User: How does a small protein grip a surface where greasy patches lie among charged side chains that favor water? That is the problem at this largely helical site on an EthD domain-containing protein.

Target: MAKHRQYKLTTLLKRRSDITEHEFHRYWSEKHPLVVNQWLVKHGVVKYVQYHTPSQFREECEFGQGSSHIAEFDGYVELTVPNIDALKDAFKDPFYKSHVAPDEAAFIDAQETRRTFGYEELYIEGSKIEQN

Starting minibinder, 72 residues: MSFLEKLYKALKKLSAENPKIKKYYEKVKELYKKVKEKGYITKEEESEAYRLRFRASMVDDKFYLALFQGDQ

A model of the two together, with the target as the first chain:
């Protein structure tokens, strides 16, 4: 069988300067999915994950190496897709500009957003090492 | 329809039902009238419109749903 590769877009977010961490995480968790879920499903997104990184958890990952190793983003969006064309089509959909982008602008500092796109390889799942 | 016009219309409709969003409606109403009269929106005004959208959304779920369900 041919090896199936899953691709992932990761978007690093900072909140608007005029909202609190609590307000950001609440809006992102409770409201934003109502706008984006069906749009993401429409375009073949396989998995949508919100990775919430509030400041109270950041010191936990210092591991004796100093605070300079701690990234200071408020959260990361992870979208798993079969290919980049699905995402390109999603962003060309008029729904993105008319509904998604305005909702992002309500709680995200767009100028601080950073993106990576790549693929994942699974080596451990459920405390078990994967065999190929 | 511009996002500011959509914001104004949604707040206008729902402010009569929820006094918690009435102050946001009044601010958007003034902003919308100013922008419509001069014919352009500045970055500062756009940022303020997004702030008012956020604040109203935090206190009124009906308003929030009205913004993204374009064919209800």
């Amino acid at each position: 069988m041919a090896k199936h590769r899953q691709y992932k877009l990761t978007t690093l977010l900072k909140r608007r300067s005029d909202i609190t961490e609590h307000e950001f995480h609440r809006y992102w968790s409770e409201k934003h999915p109502l706008v984006v879920n069906q749009w993401l499903v429409k375009h073949g997104v396989v998995k949508y994950v919100q990775y919430h990184t509030p400041s109270q958890f950041r010191e936990e990952c210092e591991f004796g190496q100093g605070s300079s190793h701690i990234a200071e983003f408020d959260g990361y969006v992870e979208l798993t897709v079969p290919n980049i064309d699905a995402l390109k089509d999603a962003f060309k959909d008029p729904f993105y500009k008319s509904h998604v982008a305005p909702d992002e602008a309500a709680f995200i500092d767009a100028q601080e957003t950073r993106r990576t796109f790549g693929y994942e390889e699974l080596y451990i799942e459920g405390s078990k090492i994967e065999q190929n | 329809m511009s996002f500011l016009e959509k914001l104004y219309k949604a707040l206008k409709k729902l402010s009569a039902e929820n006094p918690k969003i009435k102050k946001y409606y009044e601010k958007v109403k003034e902003l919308y009238k100013k922008v419509k009269e001069k014919g352009y929106i500045t970055k500062e005004e756009e940022s303020e419109a997004y702030r008012l959208r956020f604040r109203a959304s935090m206190v009124d779920d009906k308003f929030y749903l009205a913004l993204f369900q374009g064919d209800q």

Model: It has to cover the nonpolar surface while finding partners for any polar groups it buries. This binder approaches mainly with helices 3 and 4. All structures and binding effects here are computed, and only experiments could confirm them.

User: The first step on the binder is Y50M/F54M/R55Y/S57L, all in helix 3. Y50 rests on target P102 and A105, and F54 on target I19, E23, Y27, A106 and F107. R55 bonds to the target's E23 and D18 backbone, and the S57 backbone to its K31. What happens?

Model: Predicted binding is sharply reduced, and the variant cannot be placed reliably. Losing two aromatic rings and a salt bridge together may be too much.

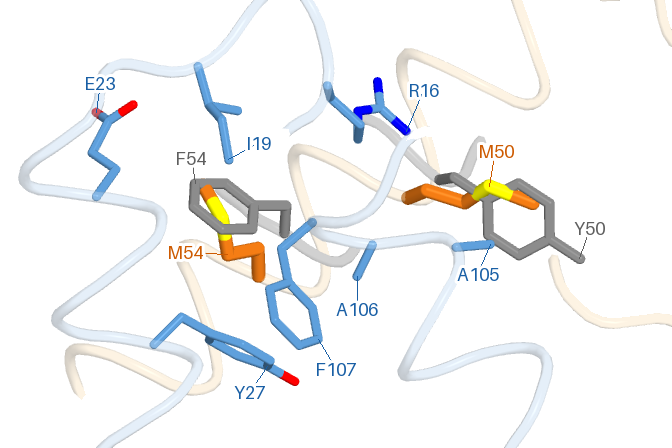
Binder F54M and Y50M near target Y27, A105 and F107, with old side chains gray, new ones orange and target residues blue. Throughout, dashed lines are the polar contacts of just the one model drawn; the text follows the consensus of the predictions, so the two can differ.

User: What about V59K/Y64F/Q69F? Only Y64, in helix 4, has steady contacts: it lies against target Y27, K31, L34, V35 and D103, hydrogen bonding to D103 and the K31 backbone.

Model: This greatly reduces predicted binding, leaving no dependable pose. Phenylalanine lacks the hydrogen-bonding hydroxyl, a plausible cost, though the other mutations may contribute.

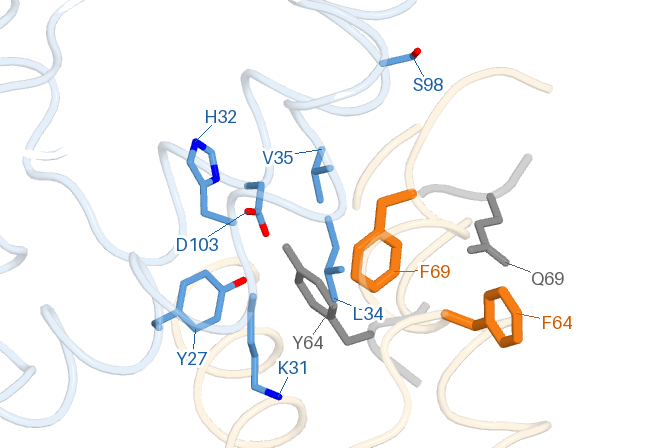
Y64F and Q69F, laid onto the earlier pose, near target K31, S98 and D103.

User: And K6R/R55A/L65P/L67E? R55 pairs with target E23, while K6 in helix 1 and L67 graze target H99, and L65 grazes target L34.

Model: Predicted binding is reduced, with the placement uncertain. Alanine cannot keep the salt bridge, and proline probably distorts helix 4.

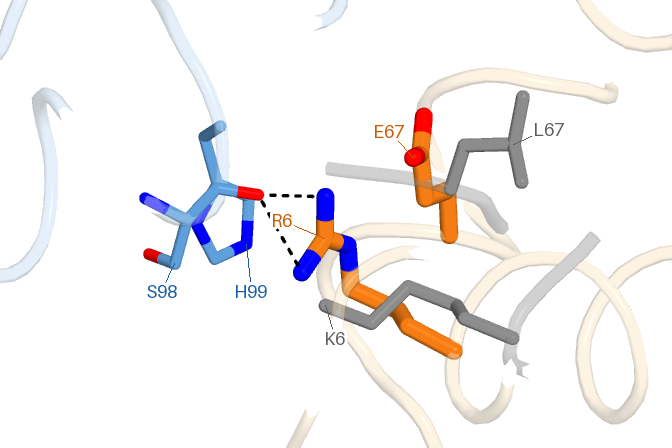
K6R and L67E beside target S98 and H99.

User: K6I/Y64L/L67F changes both residues that brush target H99, plus the tyrosine bonded to target K31 and D103. How does it fare?

Model: There is a large reduction in predicted binding, and no clear pose. Leucine gives up the tyrosine's hydrogen bonds, perhaps with nothing here to compensate.

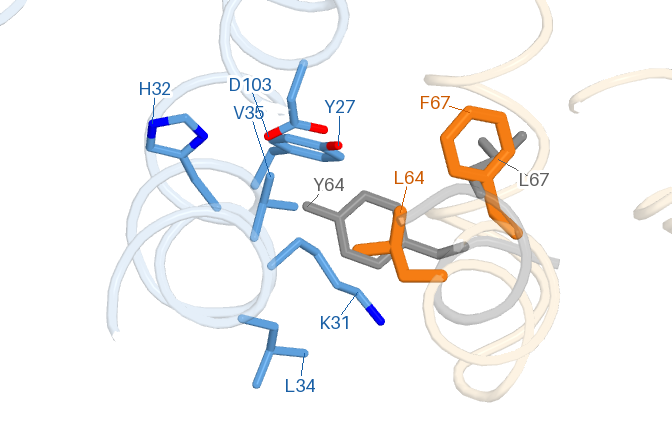
Y64L and L67F with target K31, L34, V35 and D103.

User: What does R53A/R55N/L67I do? R53 leans on target P102 and forms a salt bridge with D103, R55 pairs with target E23, and L67 skims target H99.

Model: It reduces predicted binding. The new contacts are uncertain, but removing both arginines likely leaves two target carboxylates without their charged partners.

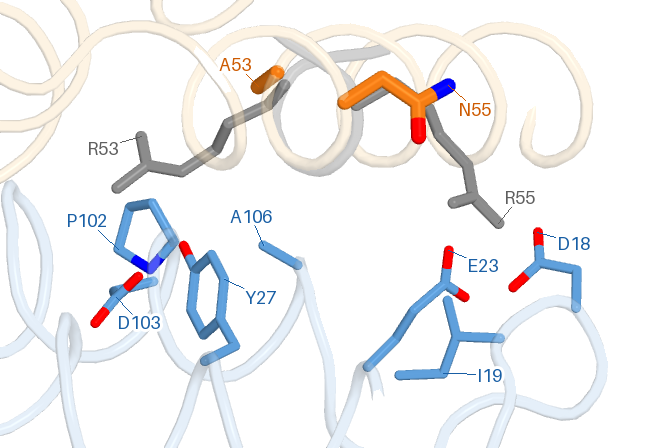
R53A and R55N near target E23, P102 and D103.

User: And R53P alone, at that same contact with target P102 and D103?

Model: Predicted binding is strongly reduced, without a trustworthy pose. Besides losing the charge, proline lacks the backbone NH that a helix needs and probably disrupts helix 3. The start remains the best design so far.

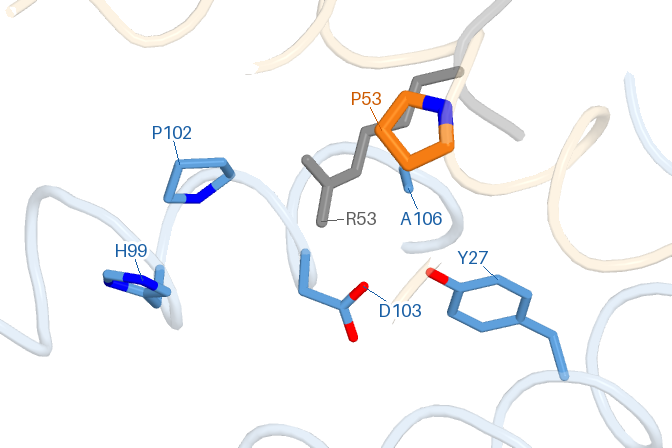
R53P facing target P102 and D103.

User: How about R53Y/S57N/Y64L? R53 and Y64 both bond to target D103, while Y64 and the S57 backbone both engage target K31.

Model: Predicted binding is improved, making this the best design so far. Y53 hydrogen bonds to target D103 and lies against A106. N57 keeps the backbone bond and adds packing and a hydrogen bond with target Y27, while L64 covers target L34 and V35. Binder R51 loses contact with target D18, and F68 with target L34. Y64L also appears in an earlier, much weaker variant, so the new polar contacts may be what makes leucine acceptable here.

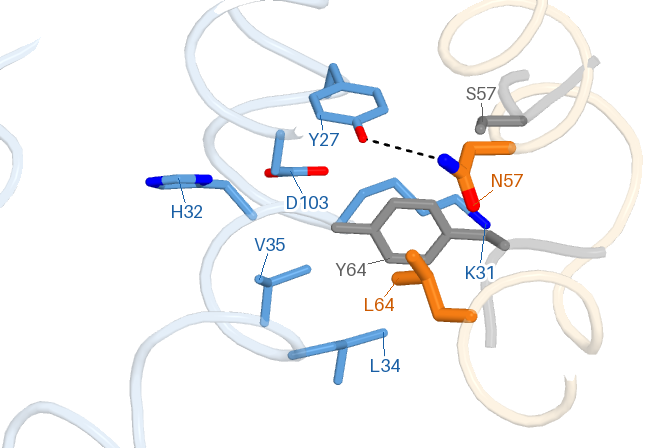
Y64L and S57N near target Y27, K31, L34 and V35.

User: Building on that, what of F3S/Y53F/R55E/D60A? F3 touches target P102, Y53 bonds to target D103, R55 pairs with target E23, and loop residue D60 just reaches target K31.

Model: Predicted binding is much reduced, and the pose is unresolved. Glutamate at 55 would likely repel target E23, and phenylalanine cannot supply Y53's hydrogen bond.

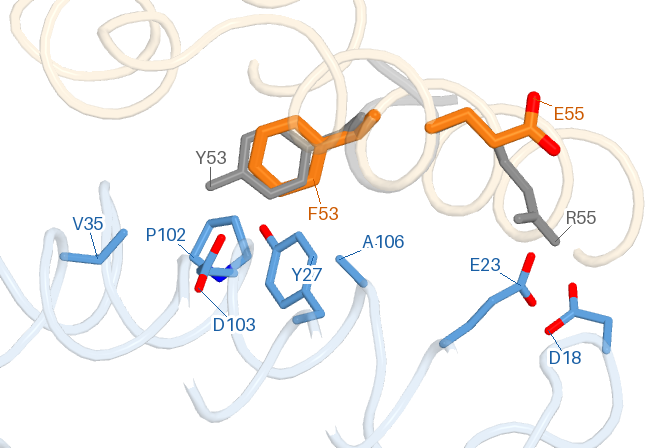
Y53F and R55E with target D18, E23 and D103.

User: And S47T/N57F/M58V? In helix 3, S47 hydrogen bonds to target R16 and N57 to target Y27, while M58 lies across target E23, R26 and Y27.

Model: These cut predicted binding sharply, with no reliable placement. Threonine and valine branch close to the backbone and suit helices poorly, and phenylalanine may crowd target Y27.

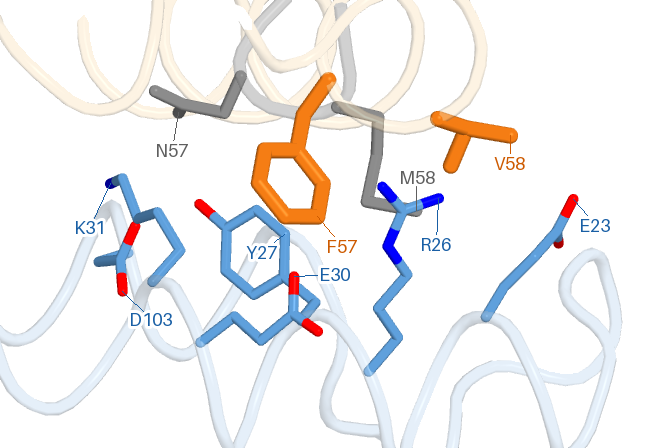
N57F and M58V beside target E23, R26 and Y27.

User: F3S/F54M/D61Y changes the ring on target P102, the ring among target I19, Y27 and F107, and the loop's salt bridge to target K31. What follows?

Model: Predicted binding is heavily reduced, and no pose is convincing. Flexible methionine may fill the pocket less well than phenylalanine, although F54M is never tested alone.

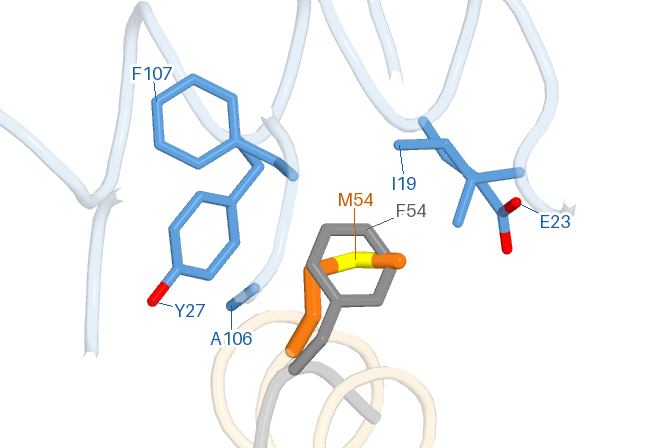
F54M among target I19, Y27, A106 and F107.

User: What about S47D/Y50L/F63L/L67Y? S47 bonds to target R16 and Y50 covers target P102 and A105. F63 and L67 have no steady partner at this point.

Model: The combination improves predicted binding, and all four mutations carry forward. D47 forms a salt bridge with target R16, and L50 touches target P102, A105 and A106. Y67 rests on target H99 and hydrogen bonds to the S98 backbone. These gains apparently outweigh N57 losing its hydrogen bond to target Y27 and binder R51 sitting near the similarly charged target R16.

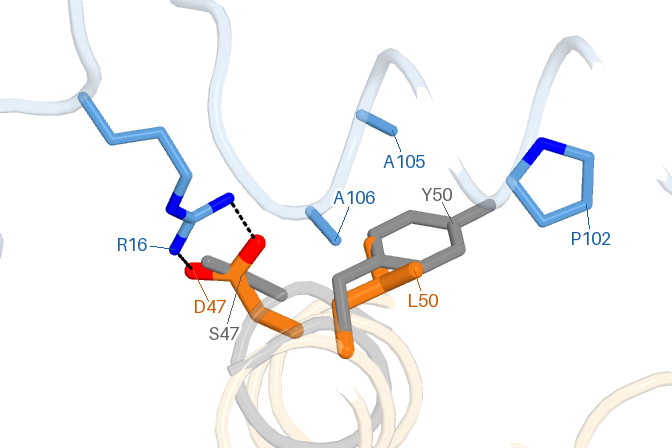
Y50L and S47D near target R16, P102, A105 and A106.

User: And Y53K/N57W/D61Q/F68N? Y53 bonds to target D103, N57 meets target Y27 and K31, D61 pairs with that K31, and F68 nestles against target V35, F95 and H99.

Model: Predicted binding is greatly reduced, with no dependable structure for the complex. Asparagine at 68 probably leaves a greasy patch uncovered, and tryptophan may be too large at 57.

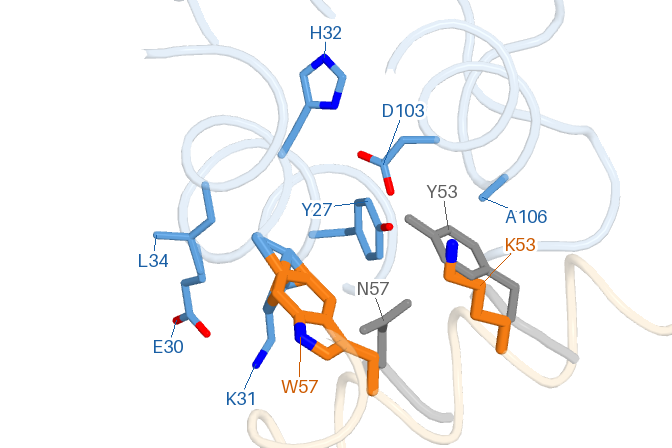
Y53K and N57W with target Y27, K31 and D103.

User: D47S restores serine where aspartate pairs with target R16. Does it matter?

Model: Predicted binding is essentially unchanged, so D47 stays. Serine hydrogen bonds to the same arginine, suggesting that a neutral partner suffices and that the earlier gain owes more to the mutations accompanying S47D.

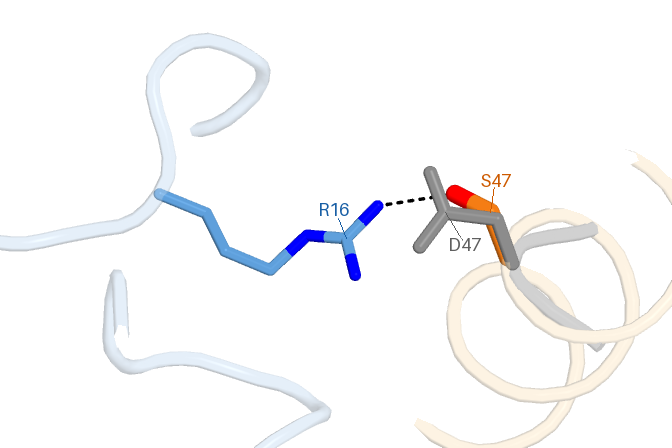
D47S beside target R16.

User: What does D47E/R55E/M58A do? D47 pairs with target R16 and R55 with target E23. M58 spans target E23, R26 and Y27, its backbone bonding to that R26.

Model: It reduces predicted binding severely and leaves the pose in doubt. R55E again puts an acid where target E23 would face it, and alanine likely leaves a gap at 58.

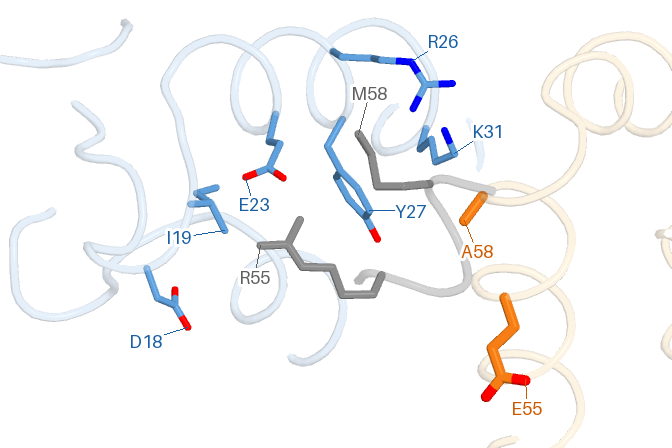
M58A and R55E near target D18, E23, R26 and Y27.

User: And Y53F/F54D/F68L/D71S? Y53 bonds to target D103, F54 sits among target I19, Y27 and F107, F68 covers target V35, F95 and H99, and loop residue D71 bonds to that H99.

Model: The reduction in predicted binding is large, and no placement is reliable. Burying aspartate in a mostly nonpolar pocket beside target E23 should be costly, though its share cannot be separated out.

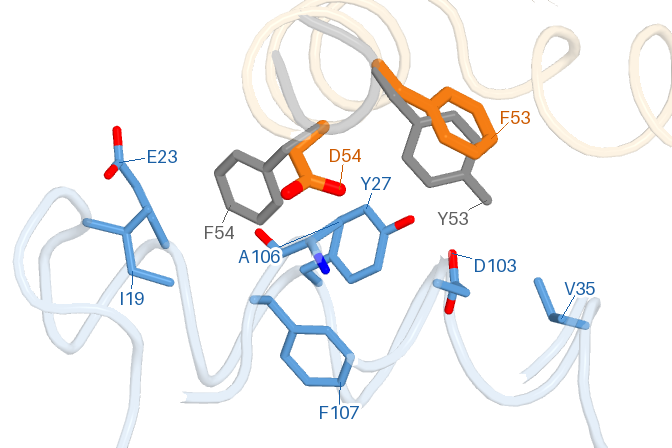
F54D and Y53F, laid onto the earlier pose, near target Y27, D103 and F107.

User: How about K6R/K12E/L50Y? K6 brushes target S98 and H99, K12 has no steady contact, and L50 covers target P102, A105 and A106.

Model: Predicted binding is about the same, and none is kept. R6 gains a hydrogen bond to the target S98 backbone, while Y50 touches target P102 and A105 but misses A106.

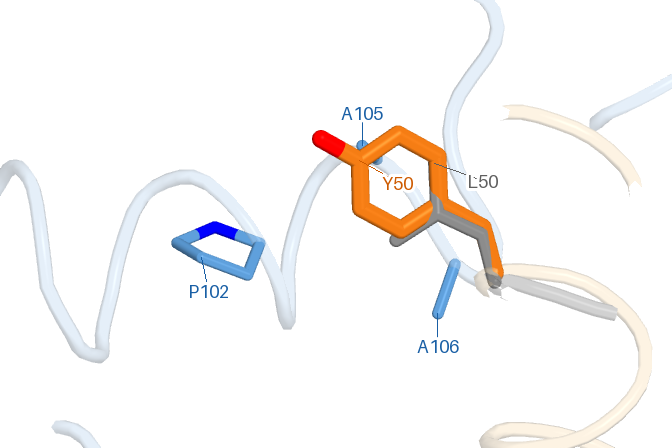
L50Y against target P102, A105 and A106.

User: And K6H/N57W/M58E? K6 skims target S98 and H99, N57 meets target Y27 and K31, and M58 spans target E23, R26 and Y27.

Model: Predicted binding is steeply reduced, with the pose uncertain. Glutamate may repel target E23. Every variant with an aromatic residue at 57 also fares badly, which suggests limited room there.

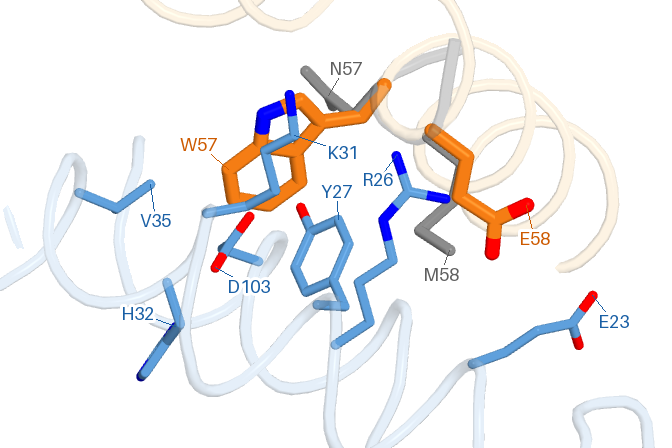
N57W and M58E, laid onto the earlier pose, near target E23, R26 and Y27.

User: What about K6R by itself, at that light contact with target S98 and H99?

Model: Alone it improves predicted binding and joins the best design so far. R6 lies against target S98 and hydrogen bonds to its backbone, probably helped by arginine's longer reach, although N57 loses its packing on target Y27. K12E, L50Y or both may therefore offset this benefit in the earlier combination.

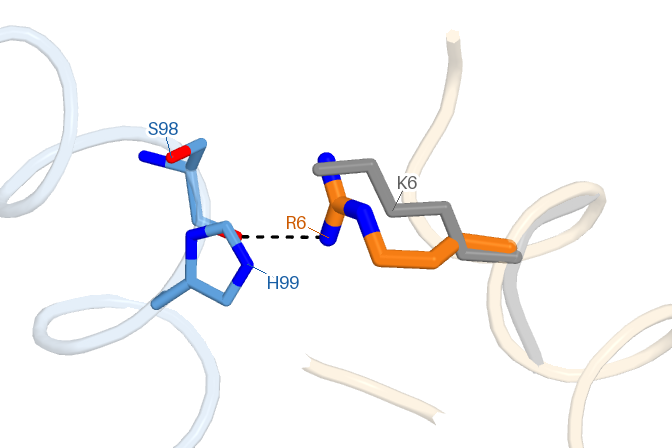
K6R next to target S98 and H99.

User: And E46F/R51G/L65A? E46 has no steady contact, R51 sits near target R16, and L65 now rests on target K31, L34 and V35.

Model: Predicted binding is improved, and all three are kept. None of the new residues touches the target steadily. Elsewhere, D61 trades a backbone bond for a salt bridge with target K31, and L64 gains packing on target K31 and L34. R6 loses its bond to target S98, and Q69 its contact with target H99. Relieving repulsion near target R16 may help, as may a resettling of helix 4, but no single mutation can be credited.

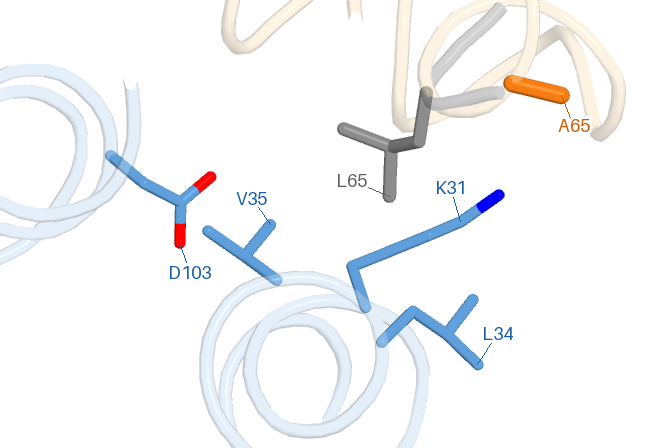
L65A near target K31, L34 and V35.

User: Which design ranks best overall?

Model: The one carrying K6R/E46F/S47D/Y50L/R51G/R53Y/S57N/F63L/Y64L/L65A/L67Y. Its predicted binding is greatly improved over the start, and its interface is modelled with confidence.

Final sequence: MSFLERLYKALKKLSAENPKIKKYYEKVKELYKKVKEKGYITKEEFDEALGLYFRANMVDDKLLAAYFQGDQ

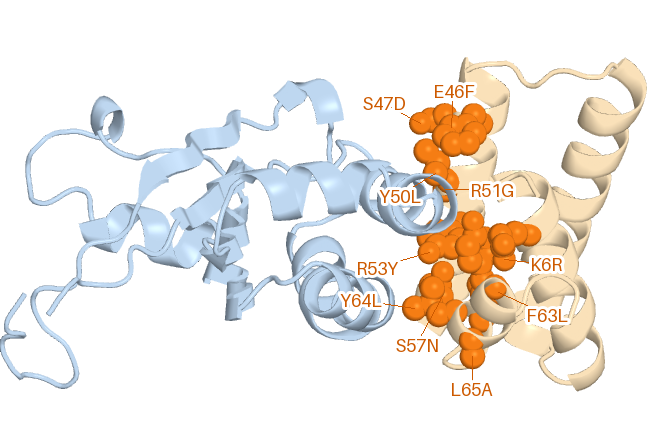
The whole final complex, with the target pale blue, the binder pale orange and side chains that differ from the start as orange spheres.

User: So what does this target want from a binder?

Model: The predictions favor a nonpolar center with well-matched polar edges. On helix 3, F54 fills the pocket lined by target I19, Y27, A106 and F107, M58 stretches across target E23, R26 and Y27, and L50 joins helix 1's F3 on target P102. On helix 4, L64 and F68 cover the target patch of L34, V35 and F95.

Around this center, they favor arginine at 55 for target E23, aspartate at 61 for target K31, and aspartate or serine at 47 for target R16. Tyrosines at 53 and 67 offer hydrogen bonds to target D103 and the S98 backbone, and a compact asparagine fits at 57. Arginine at 6 helps in isolation, though its hydrogen bond does not persist.

They disfavor proline in the interface helices, acids at 54, 55 or 58, bulky rings at 57, smaller side chains at 54, 58 or 68, and possibly positive charge near target R16. Most of these preferences come from combined mutations, so they remain inferences about individual positions.